# Fitting a nanobody to the carboxylesterase site around an acidic helix residue

One glutamate on a helix of the target draws in more of the starting binder than any other residue at this site. The first and third binding loops of the nanobody both reach it, using charge, polarity and greasy surface. Around it lie small alanines, a few aromatic residues, a proline, histidines and two more acids. The target is pimeloyl-ACP methyl ester carboxylesterase from Herbiconiux, an enzyme of the family that works in biotin synthesis. The binder is a nanobody (VHH), numbered sequentially along the chain shown.

Target sequence: MPVVMSQGVRIAYERFGDPAHPPVLLVHGFASSRDGNWLRAGWARPLIEGGFSGVAVDLRGHGESDRPRAIGAYGPARFHADLVGVLDELGLDSAHLLGYSLGARLSWELALRHPARVRSLVLGGMPVSGSFVGFDLAQARAAVEHAAGVDDPTTARYLAMMRADAGNDPQALLRLAEAVRRREFRPRERIPHQDMLIVAGSDDDIAAESEQLAAVIPHAAFLALPGRNHINAITSRVFKQATVEFLRSHA

Starting binder sequence: DVQLVESGGGSVQAGGSLRLSCAASGRTISTFTVAWFRQAPGKEREFVVAINAYSGKTSYADSVKGRFTISVDNAKDTVYLQMNSLKPEDTAVYYCAAALWDSYRSRLYTYWGLGTQVTVSS

In silico complex, binder last:
Amino acid sequence: MPVVMSQGVRIAYERFGDPAHPPVLLVHGFASSRDGNWLRAGWARPLIEGGFSGVAVDLRGHGESDRPRAIGAYGPARFHADLVGVLDELGLDSAHLLGYSLGARLSWELALRHPARVRSLVLGGMPVSGSFVGFDLAQARAAVEHAAGVDDPTTARYLAMMRADAGNDPQALLRLAEAVRRREFRPRERIPHQDMLIVAGSDDDIAAESEQLAAVIPHAAFLALPGRNHINAITSRVFKQATVEFLRSHA
Amino acid sequence: DVQLVESGGGSVQAGGSLRLSCAASGRTISTFTVAWFRQAPGKEREFVVAINAYSGKTSYADSVKGRFTISVDNAKDTVYLQMNSLKPEDTAVYYCAAALWDSYRSRLYTYWGLGTQVTVSS
């Protein structure tokens, strides 16, 4: 597995398609991985057929990347340095970004901090109203460390996400969630200049207000995925097809 | 690839009606949002109306609400624009456009027809 060293953390990534084709950096969501969010969900083939190459990254704390347990390891500058480090390792001056959930927020933020590195944005399931809202980290920590009960549906849902992959490290993921929540996500205050496609499942509470956000951004388009929730949106053929069409229009 | 062909343009007196058609070929229209834009001489292209062919959701510019009605016939891959109570200020070239996403911005549409002239005389 190819890795890049980023501030003492190994960041795993996987390439697919013809490296001479325009690159797409694929950034997965919380408690997922490059494999689960993108490859097993069938994203490589449509992107390759659309004339793109891909770079799927395991975020720090996930997949085959290192999983530091210090909360200071999950600052936003750390995630952004990781993504830039992957681009630099591959000799890529810029890429299109395809981000889902946490990965969509990180892609938005990267476009603000390193605008010359980002060609366009496709942002699915983005937590427009805030990340990890209602996630009771103290209750979650007690559940992870002591098998304590959880009486809050939001906290139970995040714990279920963390436990869905036996390869996850719940202790690292809890520190990640705490660090990410400490920094408020306010997408209406600063808007990346790149053209963007904002995508949300119609049943996705976490991505609520995505249509409203897109409506106030002149260079944003919006796509609703009918009947899709936060979990199953990434398997949508409509999402994949619209992504490829959007990227081709902005290659 | 999608090709879009407009028809139904022409001349009419103020208060009259016209029906525009946008026929799509190459791909089924049911996955697209289809919009009408118009451009009068010396003016910028402006949004008129859109329909999401899958969901049926419509959006109208304020200047045409209550007078124009958009519809889709997915079996014929055709979008219709019924224009009633026409005014001289509706005079423009009307363009059909399509994309796999919703937008009111002409720049974000992928496929375009060549346009059809609508002239409304006083």
């Amino acid at each position: 597995m190819p890795v890049v060293m980023s501030q003492g953390v190994r960041i795993a990534y996987e390439r697919f398609g013809d490296p001479a084709h325009p690159p797409v950096l694929l950034v997965h969501g919380f408690a997922s991985s490059r494999d689960g969010n993108w490859l097993r969900a069938g994203w490589a083939r449509p992107l390759i057929e659309g004339g793109f190459s891909g770079v799927a990254v395991d975020l720090r704390g996930h997949g085959e990347s290192d999983r530091p347990r210090a909360i200071g390891a999950y600052g936003p500058a750390r995630f952004h340095a990781d993504l830039v480090g992957v681009l630099d390792e591959l000799g890529l001056d810029s890429a299109h970004l395809l981000g889902y959930s946490l990965g969509a927020r990180l892609s938005w933020e990267l476009a603000l901090r390193h605008p010359a590195r980002v060609r366009s944005l496709v942002l699915g399931g983005m937590p427009v109203s805030g990340s990890f809202v209602g996630f009771d980290l103290a209750q979650a920590r007690a559940a992870v460390e002591h098998a304590a009960g959880v009486d809050d549906p939001t906290t139970a849902r995040y714990l279920a996400m963390m436990r869905a992959d036996a390869g996850n490290d719940p202790q690292a993921l809890l520190r990640l969630a705490e660090a990410v929540r400490r920094r408020e996500f306010r997408p209406r205050e600063r808007i990346p200049h790149q053209d963007m496609l904002i995508v949300a499942g119609s049943d996705d509470d976490i991505a609520a207000e995505s249509e409203q956000l897109a409506a106030v951004i002149p260079h944003a388009a919006f796509l609703a995925l009918p009947g899709r929730n936060h979990i199953n949106a990434i398997t949508s053929r409509v999402f994949k097809q619209a992504t490829v069409e959007f990227l081709r229009s902005h290659a | 690839d999608v090709q879009l062909v407009e028809s139904g343009g022409g001349s009419v007196q103020a208060g009259g009606s016209l029906r525009l058609s946008c026929a799509a070929s190459g791909r089924t229209i049911s996955t697209f949002t289809v919009a009408w834009f118009r451009q009068a001489p010396g003016k910028e292209r402006e949004f008129v109306v859109a329909i999401n062919a899958y969901s049926g959701k419509t959006s109208y510019a304020d200047s045409v609400k209550g007078r124009f009605t958009i519809s889709v016939d997915n079996a014929k891959d055709t979008v219709y624009l019924q224009m009633n109570s026409l005014k001289p200020e509706d005079t423009a070239v009307y363009y059909c456009a399509a994309a796999l996403w919703d937008s009111y911005r002409s720049r974000l549409y992928t496929y375009w027809g060549l346009g059809t002239q609508v002239t409304v005389s006083s």

The structures and binding outcomes described here are all computed from modeled complexes of the two proteins; none has been measured.

The central glutamate is the target's E245. In the starting model, the binder's R27, in CDR1, forms a salt bridge with it, and Y111, late in CDR3, gives it a hydrogen bond. L100 and W101, early in CDR3, lie against it and its neighbors. In CDR2, Y54 covers the target's P226 and K57 pairs with the acid E211. Further along CDR3, D102 meets the strand residue F222 through its backbone, R105 rests on P218, R107 pairs with D195, and L108 covers H219 and A220. This starting binder is the first current lead.

## L100→V

L100 opens the contact stretch of CDR3, where its side chain sits against the target's Q241, A242 and E245. Valine is also hydrophobic, but one carbon shorter. Predicted binding is strongly reduced, and the current lead stays as it was. The model doesn't place this design reliably, so its new contacts can't be read. A likely reason is that the shorter side chain fills less of the space beside the helix.

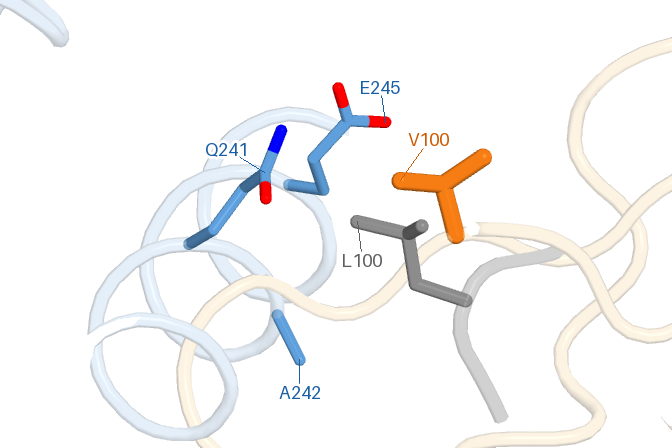
Close-up of L100→V laid onto the earlier design's pose, with the old side chain in gray, the new one in orange and the target's Q241, A242 and E245 in blue. Here and below, any dashes link polar atoms that lie close in one sampled model; only those that persist from model to model count as bonds in the text.

## L108→I

L108 lies near the far end of CDR3, against the target's H219 and A220. Isoleucine has the same size and greasiness but branches closer to the backbone. The mutation is predicted to be severely damaging, and the lead is kept. Again the pose is too uncertain to show what replaces the old contacts. Since size and polarity hardly change, side-chain shape is the probable culprit.

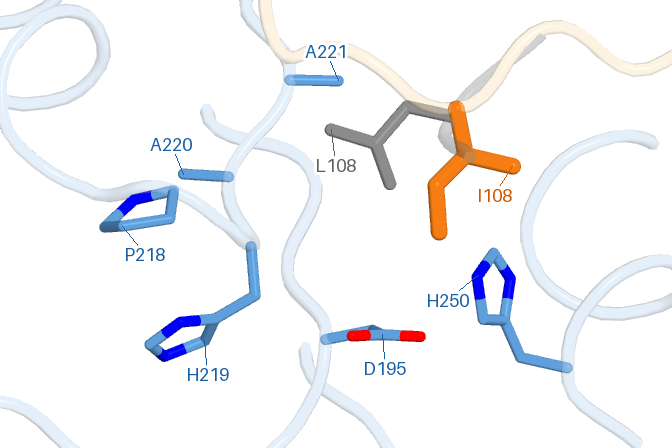
Close-up of L108→I laid onto the earlier design's pose, with the target's D195, P218, H219, A220, A221 and H250.

## R27→Y/R107→T

Two arginines change together. R27 pairs with the target's E245 from CDR1, and R107 pairs with D195 from CDR3. Tyrosine and threonine are both uncharged. Predicted binding drops heavily, so neither mutation is carried forward. No dependable contacts can be assigned to either new residue. Losing two positive charges opposite two acids is a plausible cause, though this design can't say which loss matters more.

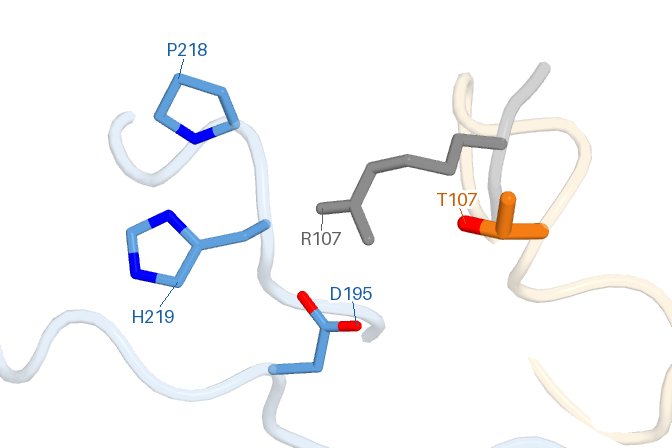
Close-up of R107→T, with the target's D195, P218 and H219.

## R107→Y

Here R107 changes alone, so its salt bridge with the target's D195 is the only listed contact at stake. Tyrosine offers a large aromatic ring and a hydroxyl in place of the positive charge. This, too, is predicted to be very damaging, and the lead keeps its arginine. The modeled placement is unreliable, but the result fits the idea that D195 needs a positively charged partner, which tyrosine can't be.

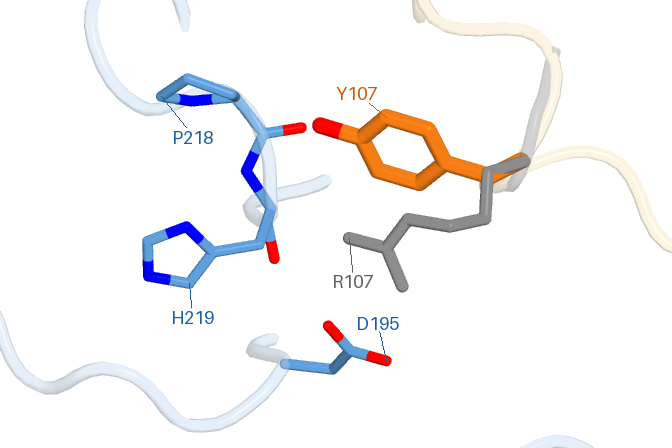
Close-up of R107→Y laid onto the earlier design's pose, with the target's D195, P218 and H219.

## Y54→P/T110→I

Y54, in CDR2, lays its side chain against the target's P226. T110, late in CDR3, only grazes E245 and S249. Proline takes the first position and isoleucine the second. The pair is predicted to weaken binding greatly, and the lead doesn't change. With no trustworthy pose, the contacts can't separate the two effects. One possible factor is the loss of the tyrosine's aromatic surface beside P226.

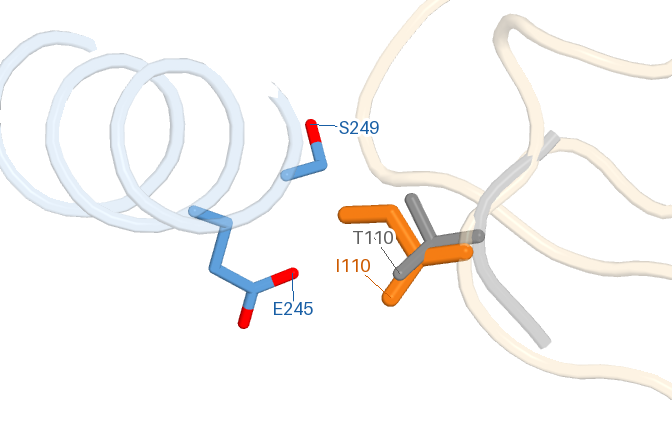
Close-up of T110→I, with the target's E245 and S249.

## W101→L/R105→Y

W101 is the broadest hydrophobic contact in CDR3, touching the target's L197, A221, A242, E245 and F246. R105, a few residues on, rests against P218. Leucine replaces the tryptophan while tyrosine replaces the arginine. Predicted binding falls sharply, and both mutations are dropped. The new contacts are unresolved. Leucine's smaller surface may leave part of the tryptophan's site empty, but the tyrosine could contribute to the loss as well.

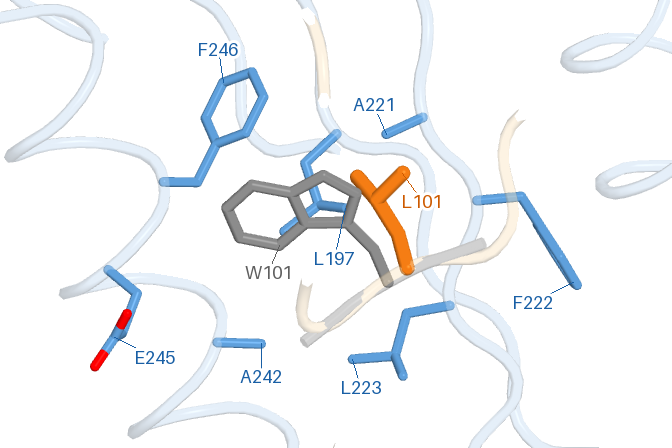
Close-up of W101→L laid onto the earlier design's pose, with the target's L197, A221, F222, L223, A242, E245 and F246.

## L108→S

L108 is again the position, with its side chain against the target's H219 and A220. Serine is much smaller than leucine, and polar. The mutation is predicted to be highly damaging; the lead retains leucine. The pose can't be trusted in detail. Serine probably gives up most of the hydrophobic contact, and the earlier isoleucine result suggests that greasiness alone isn't enough here either.

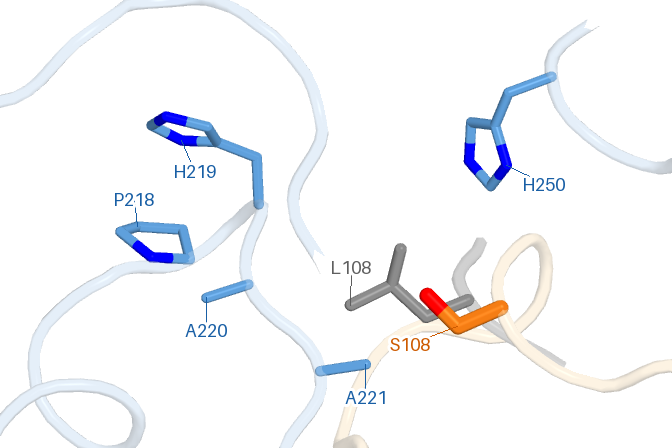
Close-up of L108→S, with the target's P218, H219, A220, A221 and H250.

## D102→F/Y104→R

D102 sits in the middle of CDR3. Its backbone hydrogen-bonds to the backbone of the target's F222, while its negative charge lies close to another, E211. Y104 makes only marginal contact with A215. Phenylalanine and arginine replace them. Predicted binding is improved, and this design becomes the current lead.

The backbone bond to F222 remains. R104 finds no lasting partner on the target, the neighboring S103 now rests against A221, and Y111 gives up its hydrogen bond to E245. Removing the repulsion between D102 and E211 is the likeliest gain, though the two mutations aren't separated.

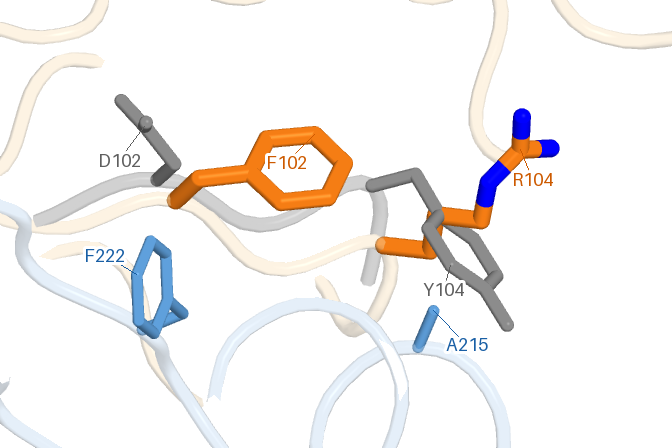
Close-up of D102→F/Y104→R, with the target's A215 and F222.

## R107→H

In the new lead, R107 still forms its salt bridge with the target's D195. Histidine is smaller, but it can carry a positive charge. Predicted binding is essentially unchanged, so the lead stays with arginine. H107 replaces the salt bridge with a hydrogen bond to the same D195. Its capacity for positive charge may explain why it is tolerated where tyrosine was not.

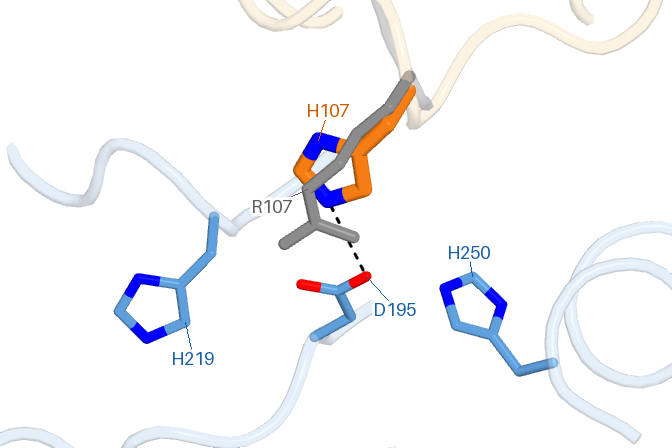
Close-up of R107→H, with the target's D195, H219 and H250.

## F32→Y/R105→L

F32, in CDR1, has no lasting contact with the target, and R105 rests on P218. Tyrosine adds a hydroxyl to the first; leucine trades the second's charge for a compact hydrophobic side chain. The pair is predicted to be advantageous, and it is carried forward as the current lead.

L105 now sits against H219, while Y32 comes only marginally near Q241 and E245. An uncharged, greasy residue probably suits the P218 and H219 surface better than arginine does, but F32→Y may also have a share.

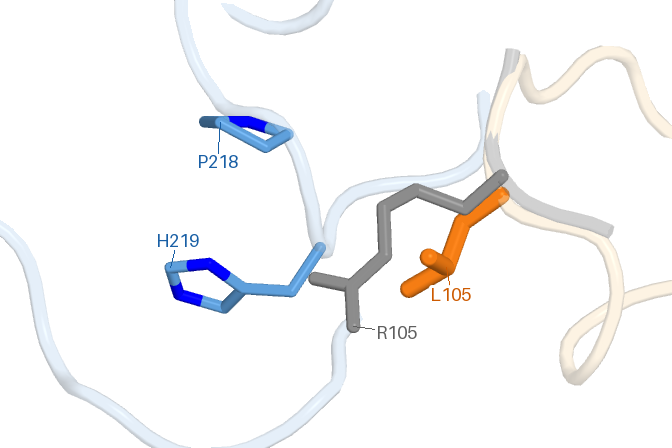
Close-up of R105→L, with the target's P218 and H219.

## L100→V/L105→S

This design shortens L100, which touches the target's Q241, A242 and E245, and replaces L105, which lies on H219, with small, polar serine. Predicted binding is reduced, and the lead is kept.

V100 holds on to A242 alone, and S105 has only a slight contact with P218. R27 loses its salt bridge with E245. There are gains: S103 hydrogen-bonds to the backbone of A220, T110 hydrogen-bonds to E245, and L108 reaches A220. They apparently don't make up for the lost hydrophobic surface, whose two sources can't be told apart here.

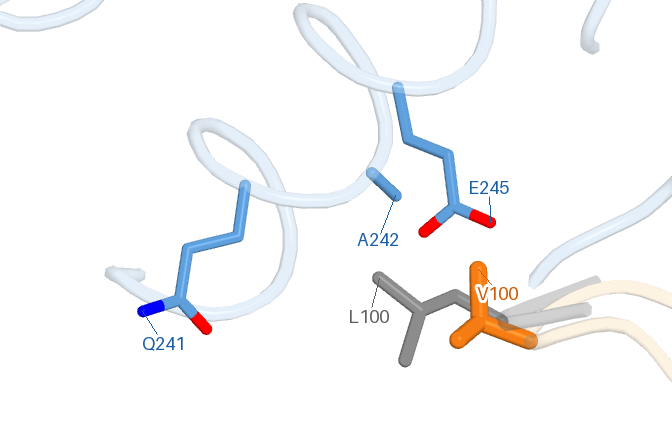
Close-up of L100→V, with the target's Q241, A242 and E245.

## L100→F/W101→P

Both neighbors at the start of the CDR3 contact change. L100 touches the target's Q241, A242 and E245, and W101 spans L197, A221, A242, E245 and F246. The replacements are phenylalanine and proline. The outcome is a large predicted loss, and the lead remains in place.

F100 keeps the old contacts and adds L223 and V238, and T110 moves against E245. P101 retains L197 and A221 and meets F222 and L223, but leaves A242, E245 and F246. Proline's lack of a broad aromatic surface is a reasonable explanation, though the phenylalanine isn't cleared.

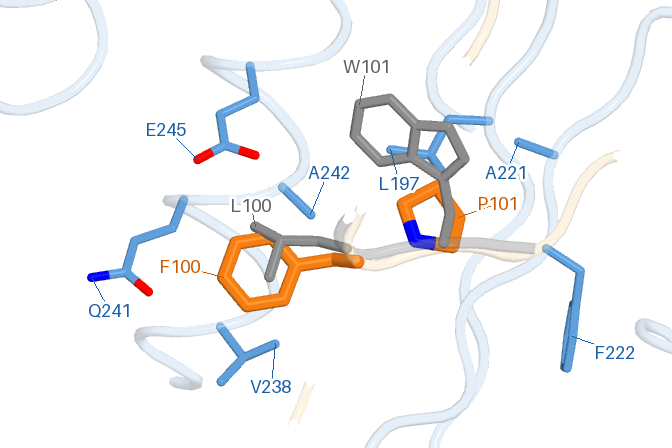
Close-up of L100→F/W101→P, with the target's L197, A221, F222, V238, Q241, A242 and E245.

## S103→A

S103 sits mid-CDR3 against the target's A221. Alanine is about as small but lacks the hydroxyl. Predicted binding is improved by this single mutation, which joins the current lead. A103 stays on A221, and L105 now reaches P218 as well. A small nonpolar side chain probably matches A221 better than a polar one.

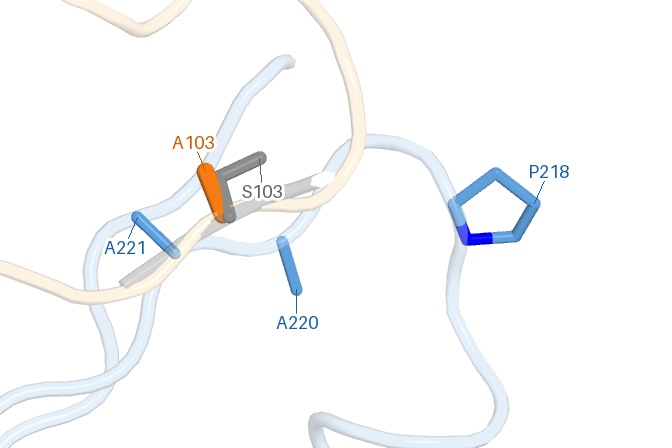
Close-up of S103→A, with the target's P218, A220 and A221.

## R107→K/L108→I

In this lead, R107 pairs with the target's D195, and L108 touches both D195 and H219. Lysine preserves the positive charge; isoleucine preserves the greasiness. Even so, the pair is predicted to be severely damaging, and the lead stands.

K107 does keep a salt bridge with D195. I108 stays on H219, loses D195 and picks up F246. The altered shape at 108 is the natural suspect, given the earlier isoleucine result, but lysine's own effect remains unknown.

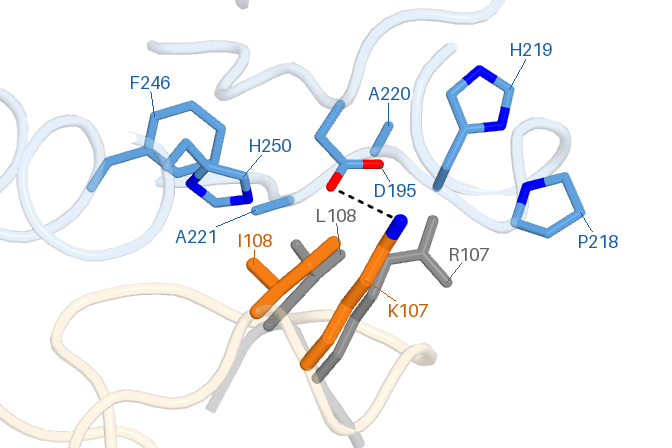
Close-up of R107→K/L108→I, with the target's D195, P218, H219, A220, A221, F246 and H250.

## F102→Y

F102's listed contact is the backbone hydrogen bond to the target's F222. Tyrosine keeps the aromatic ring and adds a hydroxyl. Predicted binding is about the same, so phenylalanine stays in the lead. The backbone bond persists with Y102. Both residues are uncharged, so neither restores the clash with E211.

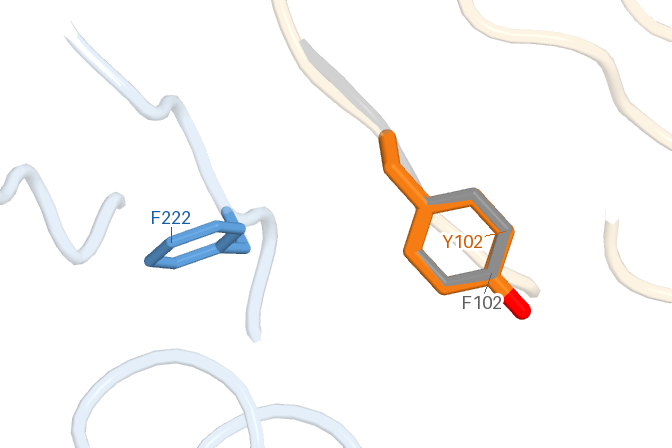
Close-up of F102→Y, with the target's F222.

## Y111→I

Y111 now has only a faint contact with the target's E245, having lost its hydrogen bond earlier. Isoleucine removes both the ring and the hydroxyl. The mutation is predicted to be tolerated, with no real change, and the lead keeps its tyrosine. I111 has no lasting contact with the target. There was probably little left here to lose.

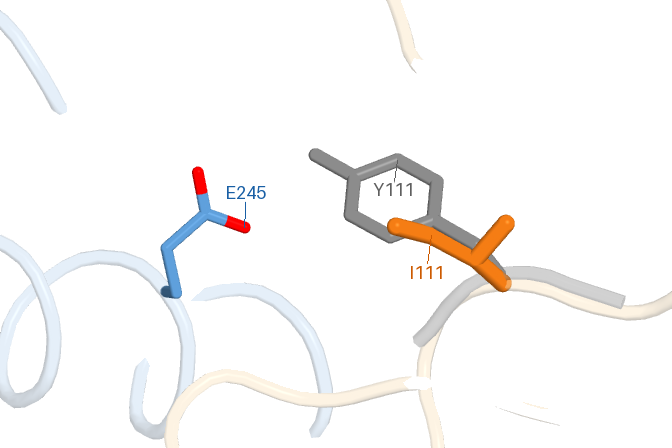
Close-up of Y111→I, with the target's E245.

## R107→N

R107 again gives up its salt bridge with the target's D195, this time to asparagine, which is polar but neutral and shorter. Predicted binding is greatly reduced, and the lead is unchanged. N107 still hydrogen-bonds to D195, so that bond alone evidently isn't enough. The missing positive charge is the likely reason.

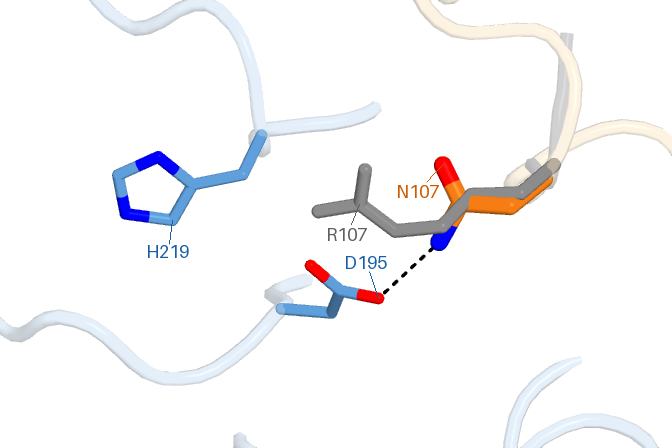
Close-up of R107→N, with the target's D195 and H219.

## The final design

The last current lead is the best design overall. It carries F32→Y/D102→F/S103→A/Y104→R/R105→L, and its predicted binding is far better than that of the starting binder.

Final binder sequence: DVQLVESGGGSVQAGGSLRLSCAASGRTISTYTVAWFRQAPGKEREFVVAINAYSGKTSYADSVKGRFTISVDNAKDTVYLQMNSLKPEDTAVYYCAAALWFARLSRLYTYWGLGTQVTVSS

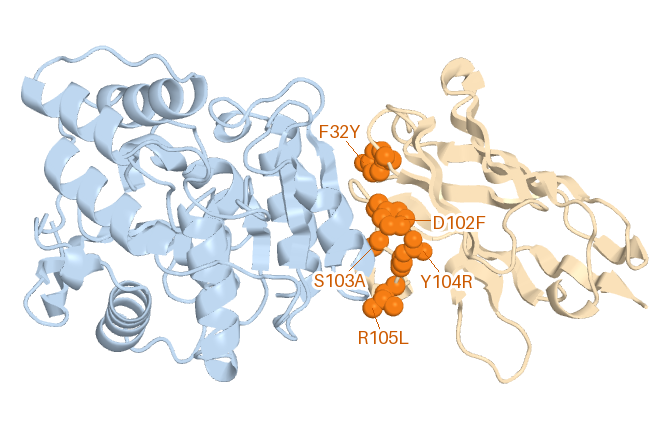
The whole final complex, with the target in pale blue, the binder in pale orange and the side chains that differ from the start as orange spheres.

## What this target wants from a binder

The predictions favor a CDR3 that is mostly hydrophobic, with one positive charge placed precisely. Position 100 favors leucine beside the target's Q241, A242 and E245; valine does badly alone. Position 101 favors tryptophan across L197, A221, A242, E245 and F246, although both of its replacements came with a second mutation.

At 102, an uncharged aromatic residue is favored near E211, with phenylalanine and tyrosine equivalent; aspartate is best avoided. Alanine suits 103, against A221. At 105, leucine is favored over P218 and H219, with some doubt because every change there had a partner. Position 107 needs a side chain that can be positive opposite D195: arginine or histidine, not tyrosine or asparagine. Position 108 favors leucine specifically, since both isoleucine and serine are predicted to be very costly.

In CDR2, K57 pairs with E211 throughout and was never varied, while Y54 covers P226 and was changed only alongside T110. Both are sensibly kept. R27's pairing with E245 is absent from the final interface, so it looks less essential, and position 111 appears free to vary.